# Notebook: A Minibinder for a Bacteroidota Phosphotyrosine Phosphatase Domain

The target is a phosphotyrosine protein phosphatase I domain-containing protein from Bacteroidota. Structures and outcomes alike are computed: the verdicts on binding reflect predicted interface quality, and no experiment stands behind them.

Target sequence: MKKNDKPKKCILFVCLGNICRSAAAEAVAKKFLESKSTRYDYVIDSAGTAGYHEGENADPRMIFHGNKRGYNIDSISRKVRYSDFEKFDWILPMDHSNRDCLLSLACTKEECEKVKMLTDFCSSDRTFDHVPDPYYGGAEGFDHVIDILEDAISNLLREVENE

The starting design is an 85-residue minibinder.

Starting sequence: MPFTEEEERQLEEAFEAYDQLREGGSDDLEYYREAIEEALEREGDSTPYAQVLRVILAYVASYVPEFERFLELDDDDDRRRRRRR

Co-folded model of the target and the binder:
């Protein structure tokens, strides 16, 4: 006689350094899930295609802009690993360079099929075919990133929930 | 709202330290580090303002140029050999 557990859905957000875009995406997704009755137990994480920020907090500018909207960005940067392709059902790169790196790491057709551009889930104009890197920009870049993430992640989570 | 307008203005100086670090460091990093530490002593530990300051401090405090790390090791080695008296 076994206890009824909800099935899991594991979602990984990936950018270059895991201190801006994917760190914010993790927080946005977790915030959206906090108050919802869901069919699945969600595991939300983030990683980078490069490891040079490994062990660091998210960028303080990203944390500041996230906090202004009620998002707690508390992730610690890590590099993506081969085991992530086994653990996660959905792997969401922020830009085409991130996607190309992920596809070079995937070992099977099934693993490649888990990799989907996050902006494919945007409900807005197709002129946004990636989440821009805000690292070298000013404050407007960080707010713009969060706007894209809110749109794409709300639609992503709706699609995952309906599976 | 997690930040007052005054807190946002005060964070401007702390972000200046972070900006200088991103651009390759600054002779003033130790001054900024000390200023941020002093601000945190006056602030409550759990506010979003303190969180941002602590993260900036972590980035600034972890900066050690490679050649300075080398010089620190040499100083330690020299200390034990002057002993002879």
């Amino acid at each position: 006689m076994k206890k009824n557990d909800k099935p899991k859905k594991c979602i990984l957000f990936v950018c270059l350094g895991n201190i801006c875009r994917s760190a914010a995406a993790e927080a946005v997704a977790k915030k959206f899930l906090e108050s919802k009755s869901t069919r699945y137990d969600y595991v939300i994480d983030s990683a980078g295609t490069a490891g040079y920020h490994e062990g660091e907090n998210a960028d303080p500018r990203m944390i500041f802009h996230g906090n202004k909207r009620g998002y707690n960005i508390d992730s610690i940067s890590r590099k993506v690993r081969y085991s992530d392709f086994e653990k996660f059902d959905w792997i969401l790169p922020m830009d085409h360079s991130n996607r190309d790196c992920l596809l070079s790491l995937a070992c099977t057709k099934e693993e490649c099929e888990k990799v989907k551009m996050l902006t494919d889930f945007c409900s807005s104009d197709r002129t946004f075919d990636h989440v821009p890197d805000p690292y070298y920009g000013g404050a407007e870049g960080f707010d713009h990133v969060i706007d894209i993430l809110e749109d794409a992640i709300s639609n992503l989570l709706r699609e995952v929930e309906n599976e | 709202m997690p930040f007052t307008e005054e807190e946002e203005r005060q964070l401007e100086e702390a972000f200046e330290a972070y900006d200088q670090l991103r651009e390759g460091g600054s002779d003033d990093l130790e001054y900024y580090r000390e200023a941020i530490e002093e601000a945190l002593e006056r602030e409550g530990d759990s506010t979003p303002y303190a969180q941002v300051l602590r993260v900036i401090l972590a980035y600034v405090a972890s900066y050690v140029p490679e050649f300075e790390r080398f010089l620190e090791l040499d100083d330690d080695d020299d200390r034990r050999r002057r002993r002879r008296r």

Its first and third helices lie against the target helix that carries Pro60, Arg61, Ile63, Phe64, Asn67 and Lys68. From helix 1, Glu8, Leu11 and Phe15 meet the target's Phe64, while Tyr18 reaches Asp59 and Arg61. From helix 3, Gln51 hydrogen-bonds to Asn67, Val52 covers Phe64, Val55 and Ile56 meet Pro60, and Tyr59 bonds with Glu56 and the backbone of Asn57. The N-terminal loop, with Pro2 and Phe3, covers Asn67 and Lys68. This design is the first parent sequence.

## 1. E8L/Q51K/I56D

The parent's Glu8 lies against the target's Phe64, Gln51 hydrogen-bonds to Asn67, and Ile56 rests on Pro60. The three substitutions bring in a leucine, a lysine and an aspartate. Computed binding goes down sharply, and the parent sequence stays. The model finds no reliable placement for the new side chains. A likely contributor is Asp56, which sets a negative charge against nonpolar Pro60, but the three changes cannot be separated.

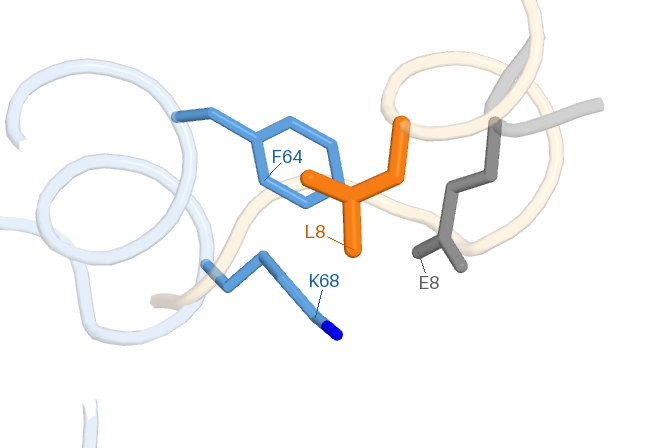
Close-up of E8L laid onto the parent pose, with the old side chain gray, the new one orange, and the target's Phe64 and Lys68 blue. Here and below, any dashes link polar atoms that lie close in one sampled model; a bond that most other predictions lack is treated as absent in the text.

## 2. F3M/Q51S/Y59I

Phe3 covers the target's Phe64, Asn67 and Lys68. Gln51 bonds with Asn67, and Tyr59 rests on Glu56 and Pro60 while hydrogen-bonding to Glu56 and the backbone of Asn57. The modelled interaction gets much weaker, so nothing is carried forward. No trustworthy pose emerges. Isoleucine has no hydroxyl and cannot replace Tyr59's hydrogen bonds, which may explain part of the loss.

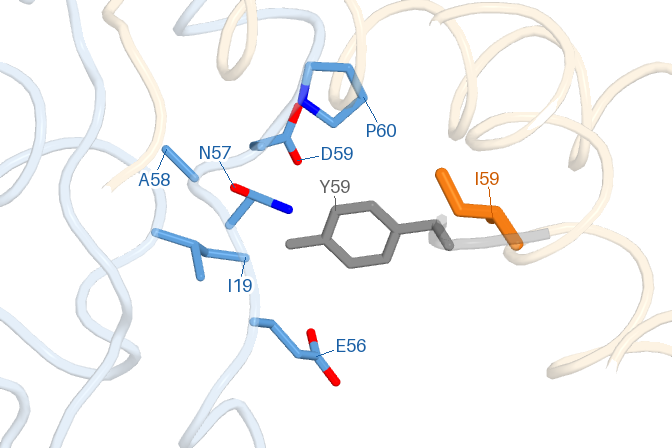
Close-up of Y59I laid onto the parent pose, with the target's Ile19, Glu56, Asn57, Ala58, Asp59 and Pro60.

## 3. F3T/Y18K/R22W

Phe3 is again changed, now to threonine. Tyr18 hydrogen-bonds to the target's Asp59 and lies along Pro60 and Arg61; Arg22 touches Arg61 and Tyr135, with its positive charge close to Arg61's own. Together the substitutions are predicted to destabilize the complex severely, and the parent sequence is kept. The binding mode is left unresolved. Lys18 gives up an aromatic ring and adds positive charge near Arg61, a plausible cost, though not one isolated here.

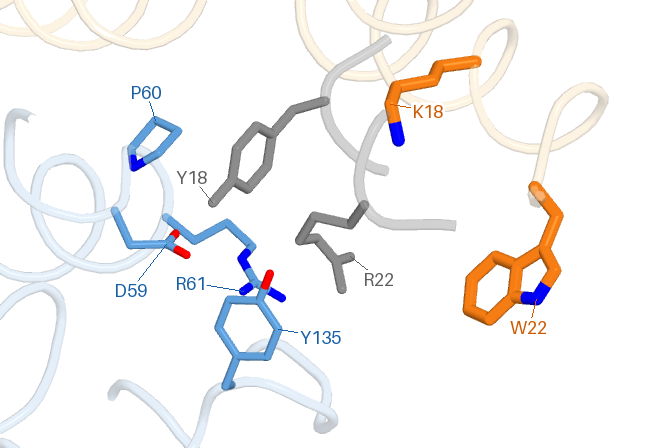
Close-up of Y18K and R22W laid onto the parent pose, with the target's Asp59, Pro60, Arg61 and Tyr135.

## 4. F3M/E8N/L11R

All three parent residues, Phe3, Glu8 and Leu11, touch the target's Phe64, and Phe3 also covers Asn67 and Lys68. The new set is expected to reduce affinity greatly; the parent sequence remains. The model cannot place this version with confidence. Arg11 would bring a charge to a spot where leucine meets an aromatic ring, so poor polarity matching is a reasonable suspicion.

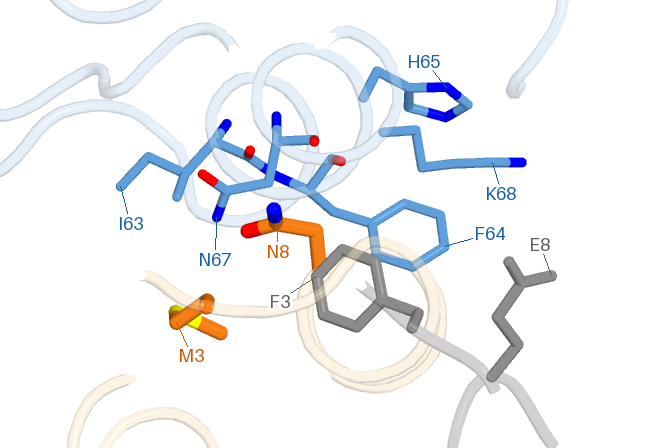
Close-up of F3M and E8N laid onto the parent pose, with the target's Ile63, Phe64, His65, Asn67 and Lys68.

## 5. V52Y/V55H/Y59I

This design changes one face of helix 3. Val52 lies on the target's Phe64, Val55 fits among Asn57, Pro60 and Ile63, and Tyr59 supplies the hydrogen bonds to Glu56 and the Asn57 backbone. Computed binding goes down by a large margin, and none of the edits is kept. No dependable contacts can be read from the result. Two small nonpolar side chains become larger, more polar ones, which may suit this surface poorly.

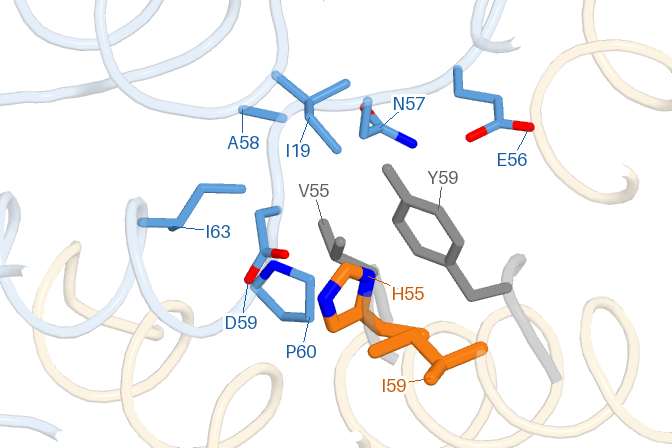
Close-up of Y59I and V55H laid onto the parent pose, with the target's Ile19, Glu56, Asn57, Ala58, Asp59, Pro60 and Ile63.

## 6. E8Q/F15Y/Y18F

Glu8 touches the target's Phe64; Phe15 spans Pro60, Arg61 and Phe64; Tyr18 bonds with Asp59. The substitutions are modest in size: one removes a charge, one adds a hydroxyl and one removes a hydroxyl. Even so, the modelled interaction gets far weaker, and the parent sequence stands. Its pose is too uncertain to interpret. Phe18 keeps the ring but cannot hydrogen-bond to Asp59 through its side chain, one possible source of the loss.

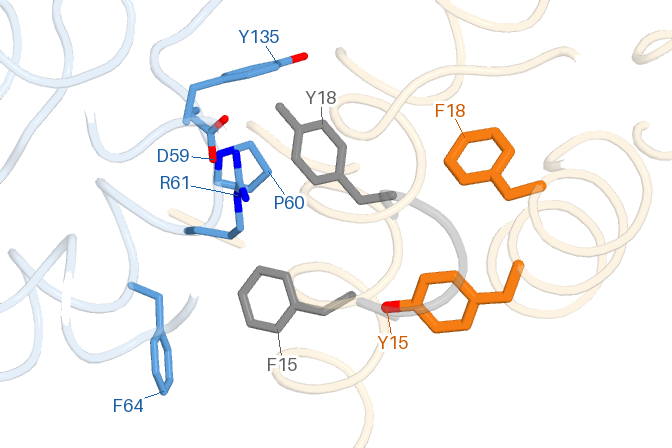
Close-up of F15Y and Y18F laid onto the parent pose, with the target's Asp59, Pro60, Arg61, Phe64 and Tyr135.

## 7. F15Y/Y18L/A58V

F15Y returns, alongside leucine at position 18 and valine in place of the binder's Ala58, which only grazes the target's Asn57. The parent's Phe15 and Tyr18 have their usual partners: Pro60, Arg61 and Phe64 for the first, Asp59, Pro60 and Arg61 for the second. This combination is predicted to destabilize the complex strongly, and it is set aside. Again the model gives no firm placement. Leu18, like Phe18 before it, lacks a group to hydrogen-bond with Asp59.

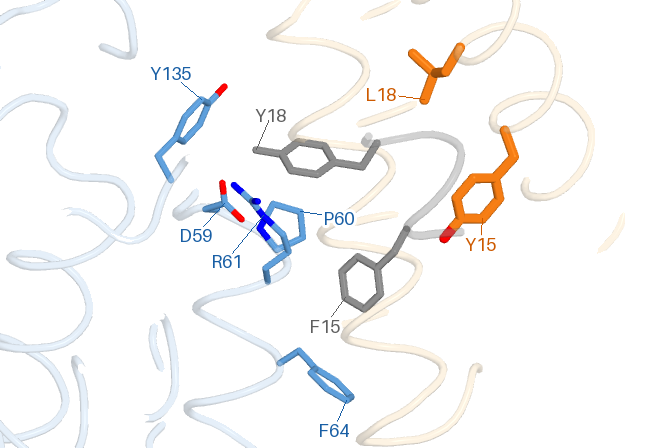
Close-up of F15Y and Y18L laid onto the parent pose, with the target's Asp59, Pro60, Arg61, Phe64 and Tyr135.

## 8. F15I/Y18Q/I56A

Here Phe15, with its contacts to the target's Pro60, Arg61 and Phe64, becomes isoleucine. Tyr18, bonded to Asp59, becomes glutamine, and Ile56, resting on Pro60, becomes alanine. The design is expected to reduce affinity by a wide margin, leaving the parent sequence unchanged. There is no settled interface to examine. Two aromatic rings are gone and Ala56 is smaller, so lost nonpolar surface is a fair inference.

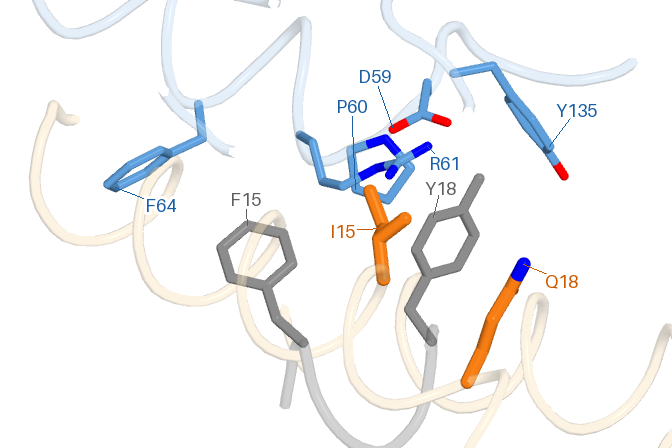
Close-up of Y18Q and F15I laid onto the parent pose, with the target's Asp59, Pro60, Arg61, Phe64 and Tyr135.

## 9. P2Y/Q51L/I56L

Pro2 lies against the target's Asn67 and Lys68, Gln51 hydrogen-bonds to Asn67, and Ile56 rests on Pro60. Computed binding goes down steeply; the parent sequence is retained. The new residues have no reliable modelled positions. Leu51 cannot make a side-chain hydrogen bond to Asn67, which may matter. Ile to Leu at 56 preserves size and polarity, so it offers no obvious explanation.

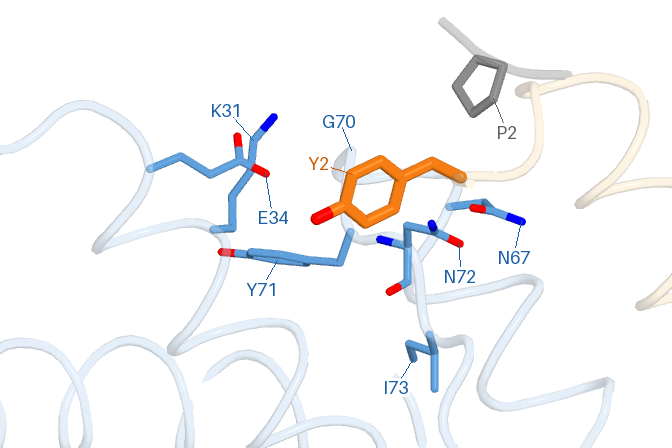
Close-up of P2Y laid onto the parent pose, with the target's Lys31, Glu34, Asn67, Gly70, Tyr71, Asn72 and Ile73.

## 10. F15Y/P48E/Q51S

Phe15 covers the target's Pro60, Arg61 and Phe64. Pro48 lightly touches Asn67, the same residue that Gln51 hydrogen-bonds. The modelled interaction gets much weaker with this set, and all three edits are dropped. The prediction does not commit to a pose. Serine is shorter than glutamine and may not reach Asn67, although the other two changes could contribute as well.

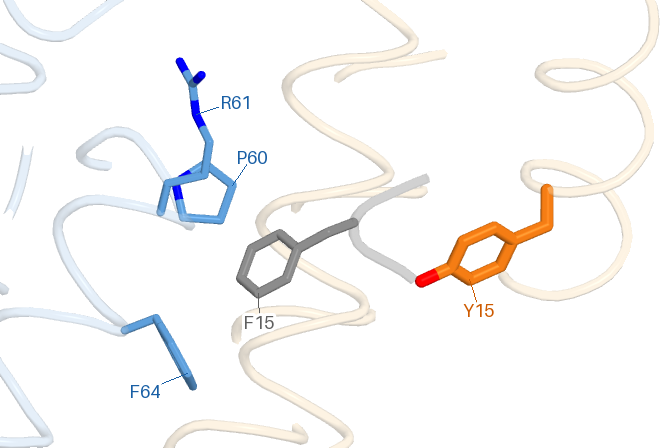
Close-up of F15Y laid onto the parent pose, with the target's Pro60, Arg61 and Phe64.

## 11. F3Y/R83L/R84P

Phe3 lies over the target's Phe64, Asn67 and Lys68. Arg83 and Arg84, in the C-terminal tail, have no lasting contact with the target. The substitutions are predicted to stabilize the complex by a large margin, and all three pass into the new parent sequence. Tyr3 keeps its predecessor's contacts and adds side-chain hydrogen bonds to Asn67 and the backbone of Phe64. Leu83 now meets Tyr136, and Pro84 meets Tyr135. Tyrosine's added hydroxyl plausibly helps, but the tail changes arrive with it and the shares remain unknown.

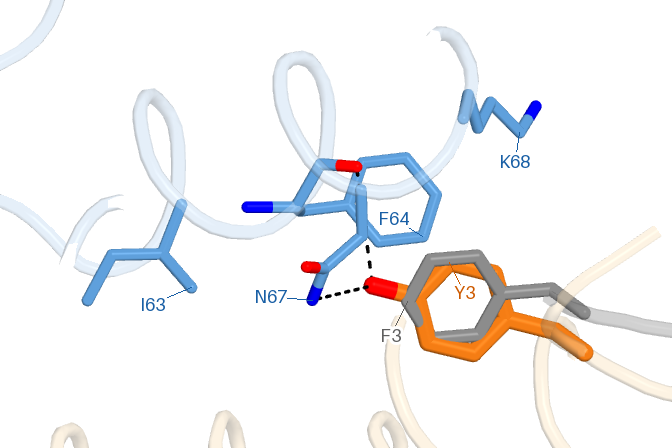
Close-up of F3Y, with the target's Ile63, Phe64, Asn67 and Lys68.

## 12. L11M/Y18V/Y59W

In the new parent, Leu11 lies on the target's Phe64 and Tyr18 still hydrogen-bonds to Asp59. Tyr59 touches Glu56 and Pro60 and bonds to the backbone of Asn57. These substitutions are expected to reduce affinity sharply, so the parent sequence is unchanged. A credible binding pose is missing. Val18 has neither the ring nor the hydroxyl of tyrosine, a likely handicap beside Asp59.

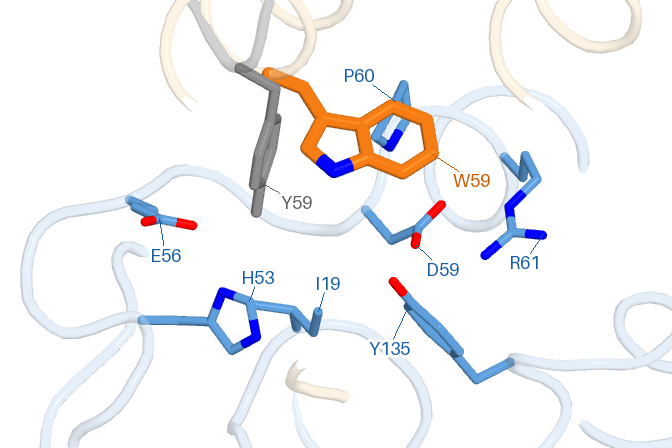
Close-up of Y59W, with the target's Ile19, His53, Glu56, Asp59, Pro60, Arg61 and Tyr135.

## 13. E8D/L11G/I56K

Glu8 now forms a salt bridge with the target's Lys68, Leu11 covers Phe64, and Ile56 rests on Pro60. Computed binding goes down heavily, and the parent sequence persists. The model leaves the arrangement undefined. Gly11 has no side chain with which to cover Phe64, a plausible weakness. Asp8 keeps the negative charge on a shorter side chain, and its separate effect cannot be judged.

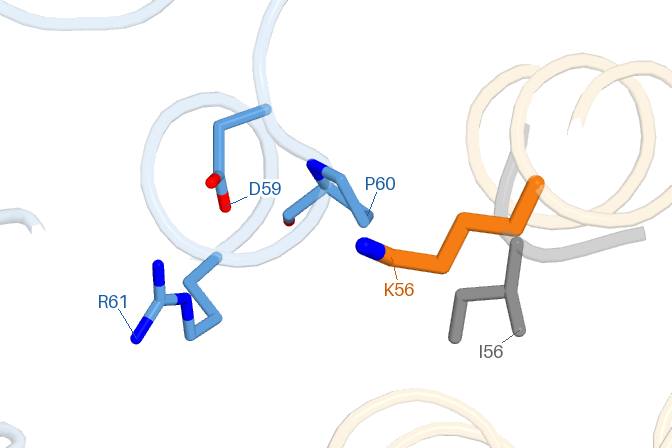
Close-up of I56K laid onto the parent pose, with the target's Asp59, Pro60 and Arg61.

## 14. L11V/Y18T/P48Q

Leu11 lies on the target's Phe64, Tyr18 bonds with Asp59 and touches Pro60 and Arg61, and Pro48 rests against Asn67. The modelled interaction gets far weaker, and the parent sequence holds. This time the contacts can be followed. The pose shifts: Val11 still meets Phe64, but Thr18 and Gln48 lose the target. Pro2's contacts and Tyr3's bond to the Phe64 backbone also disappear. Glu12 gains a salt bridge with Lys68 and touches Ala139, while Glu8 rests on Lys68. Thr18's smaller, nonaromatic side chain may fail to hold the original arrangement.

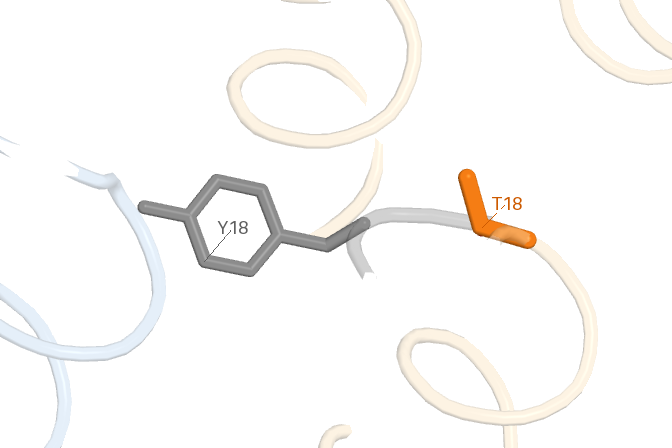
Close-up of Y18T, with the old binder laid onto the new pose and no target residue close enough to be drawn.

## 15. F15L/D19T/R22V

Phe15 spans the target's Pro60, Arg61 and Phe64. Asp19 has no lasting contact, and Arg22 touches Tyr135 and Arg61, facing the latter with like charge. The trio is expected to enhance affinity, a plain gain, and all three substitutions enter the parent sequence. Leu15 keeps all of Phe15's contacts, Thr19 hydrogen-bonds to Arg61, and Val22 rests on Tyr135 and Tyr136. Glu12 also meets Phe64, and Tyr59 bonds with Glu56, though Tyr18 no longer lies against Asp59. Removing Arg22's positive charge near Arg61 is a sensible partial explanation; no edit is tested alone.

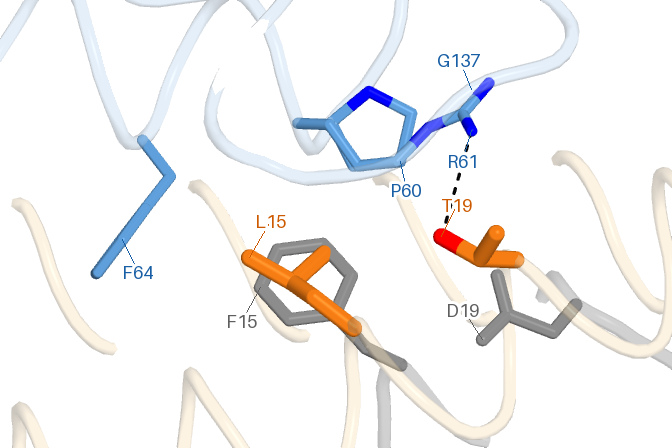
Close-up of F15L and D19T, with the target's Pro60, Arg61, Phe64 and Gly137.

## 16. L15Y/V52F/Y63H

The new Leu15 touches the target's Pro60, Arg61 and Phe64, Val52 covers Phe64, and Tyr63 hydrogen-bonds to His53. This set is predicted to destabilize the complex markedly, and the parent sequence keeps its leucine, valine and tyrosine. No pose can be relied upon. Tyr15 and Phe52 both put bulkier rings near Phe64, so crowding is possible, though unproven.

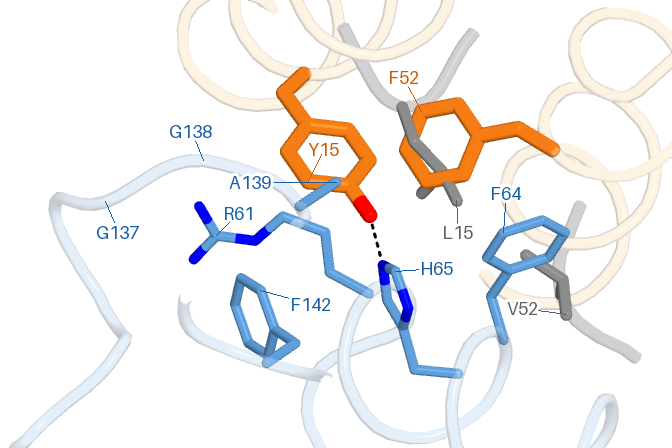
Close-up of L15Y and V52F, with the target's Arg61, Phe64, His65, Gly137, Gly138, Ala139 and Phe142.

## 17. V22A/I56M/R85D

Val22 rests on the target's Tyr135 and Tyr136, and Ile56 on Pro60. In the tail, Arg85 touches Leu16, Tyr135 and Tyr136 and forms a salt bridge with Asp133. Computed binding goes down greatly; the parent sequence is not altered. Met56 retains the Pro60 contact, Ala22 only skims Arg61 and the two tyrosines, and Asp85 has no lasting contact. Reversing the charge at 85 removes the attraction to Asp133 and probably contributes.

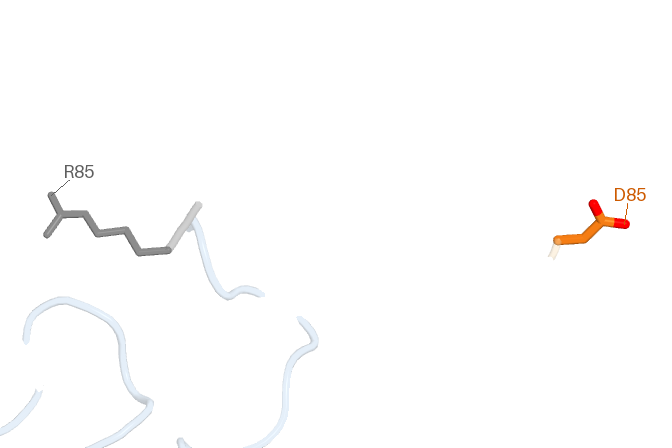
Close-up of R85D, with the old binder laid onto the new pose and no target residue close enough to be drawn.

## 18. P2G/V55I/Y63R

Pro2 touches the target's Asn67, Val55 fits against Asn57, Pro60 and Ile63, and Tyr63 hydrogen-bonds to His53. The modelled interaction gets much weaker, and none of these substitutions is adopted. The model again offers no secure placement. Gly2 has no side chain to cover Asn67, which may cost something, but the contacts do not show which change matters most.

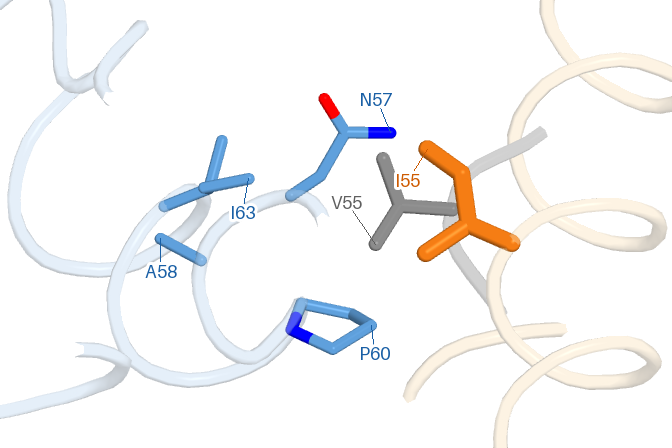
Close-up of V55I, with the target's Asn57, Ala58, Pro60 and Ile63.

## The resulting design

The best design overall is the parent sequence after design 15, combining F3Y, R83L, R84P, F15L, D19T and R22V. It is predicted to bind far better than the starting design, with a confident modelled interface.

Final sequence: MPYTEEEERQLEEALEAYTQLVEGGSDDLEYYREAIEEALEREGDSTPYAQVLRVILAYVASYVPEFERFLELDDDDDRRRRLPR

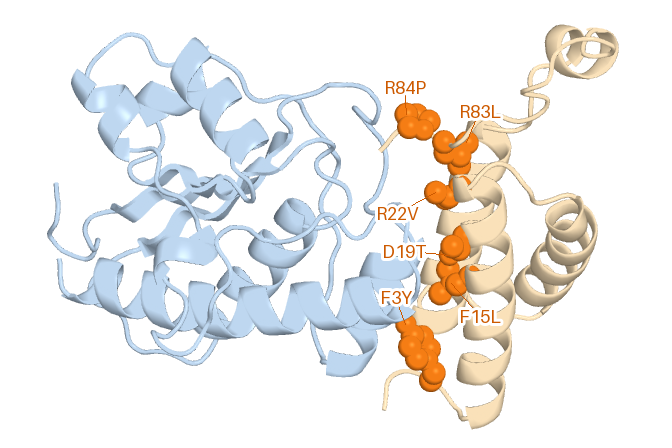
The whole final complex, with the target pale blue, the binder pale orange, and the side chains that differ from the start shown as orange spheres.

## What this target wants from a binder

The predictions favor a nonpolar surface against the target's Pro60, Ile63 and Phe64, edged by well-placed polar groups. Binder positions 11, 15, 52, 55 and 56 carry that surface with Leu, Leu, Val, Val and Ile. Charged residues at 11 or 56 appear only in weaker sets, as does tyrosine at 15. Nonpolar replacements fall in losing sets too, so greasiness alone is not enough.

Around this core, the predictions favor tyrosine at 3, 18, 59 and 63, where a ring and a hydroxyl can work together, and glutamine at 51 to bond with Asn67. Every replacement tried at 18, 51, 59 and 63 belongs to a weaker set. Glutamate at 8 can pair with Lys68; its four replacements also fare poorly, always in company.

Near Arg61, the better set has threonine at 19 and valine at 22, which avoids extra positive charge. In the tail, Leu83 rests near Tyr136, with its backbone hydrogen-bonding there, while Pro84's backbone bonds with His53 and Tyr135. Arg85 suits acidic Asp133, and an acid at 85 is best avoided. Because every design changes three residues at once, these are preferences for whole combinations, not measured contributions of single side chains.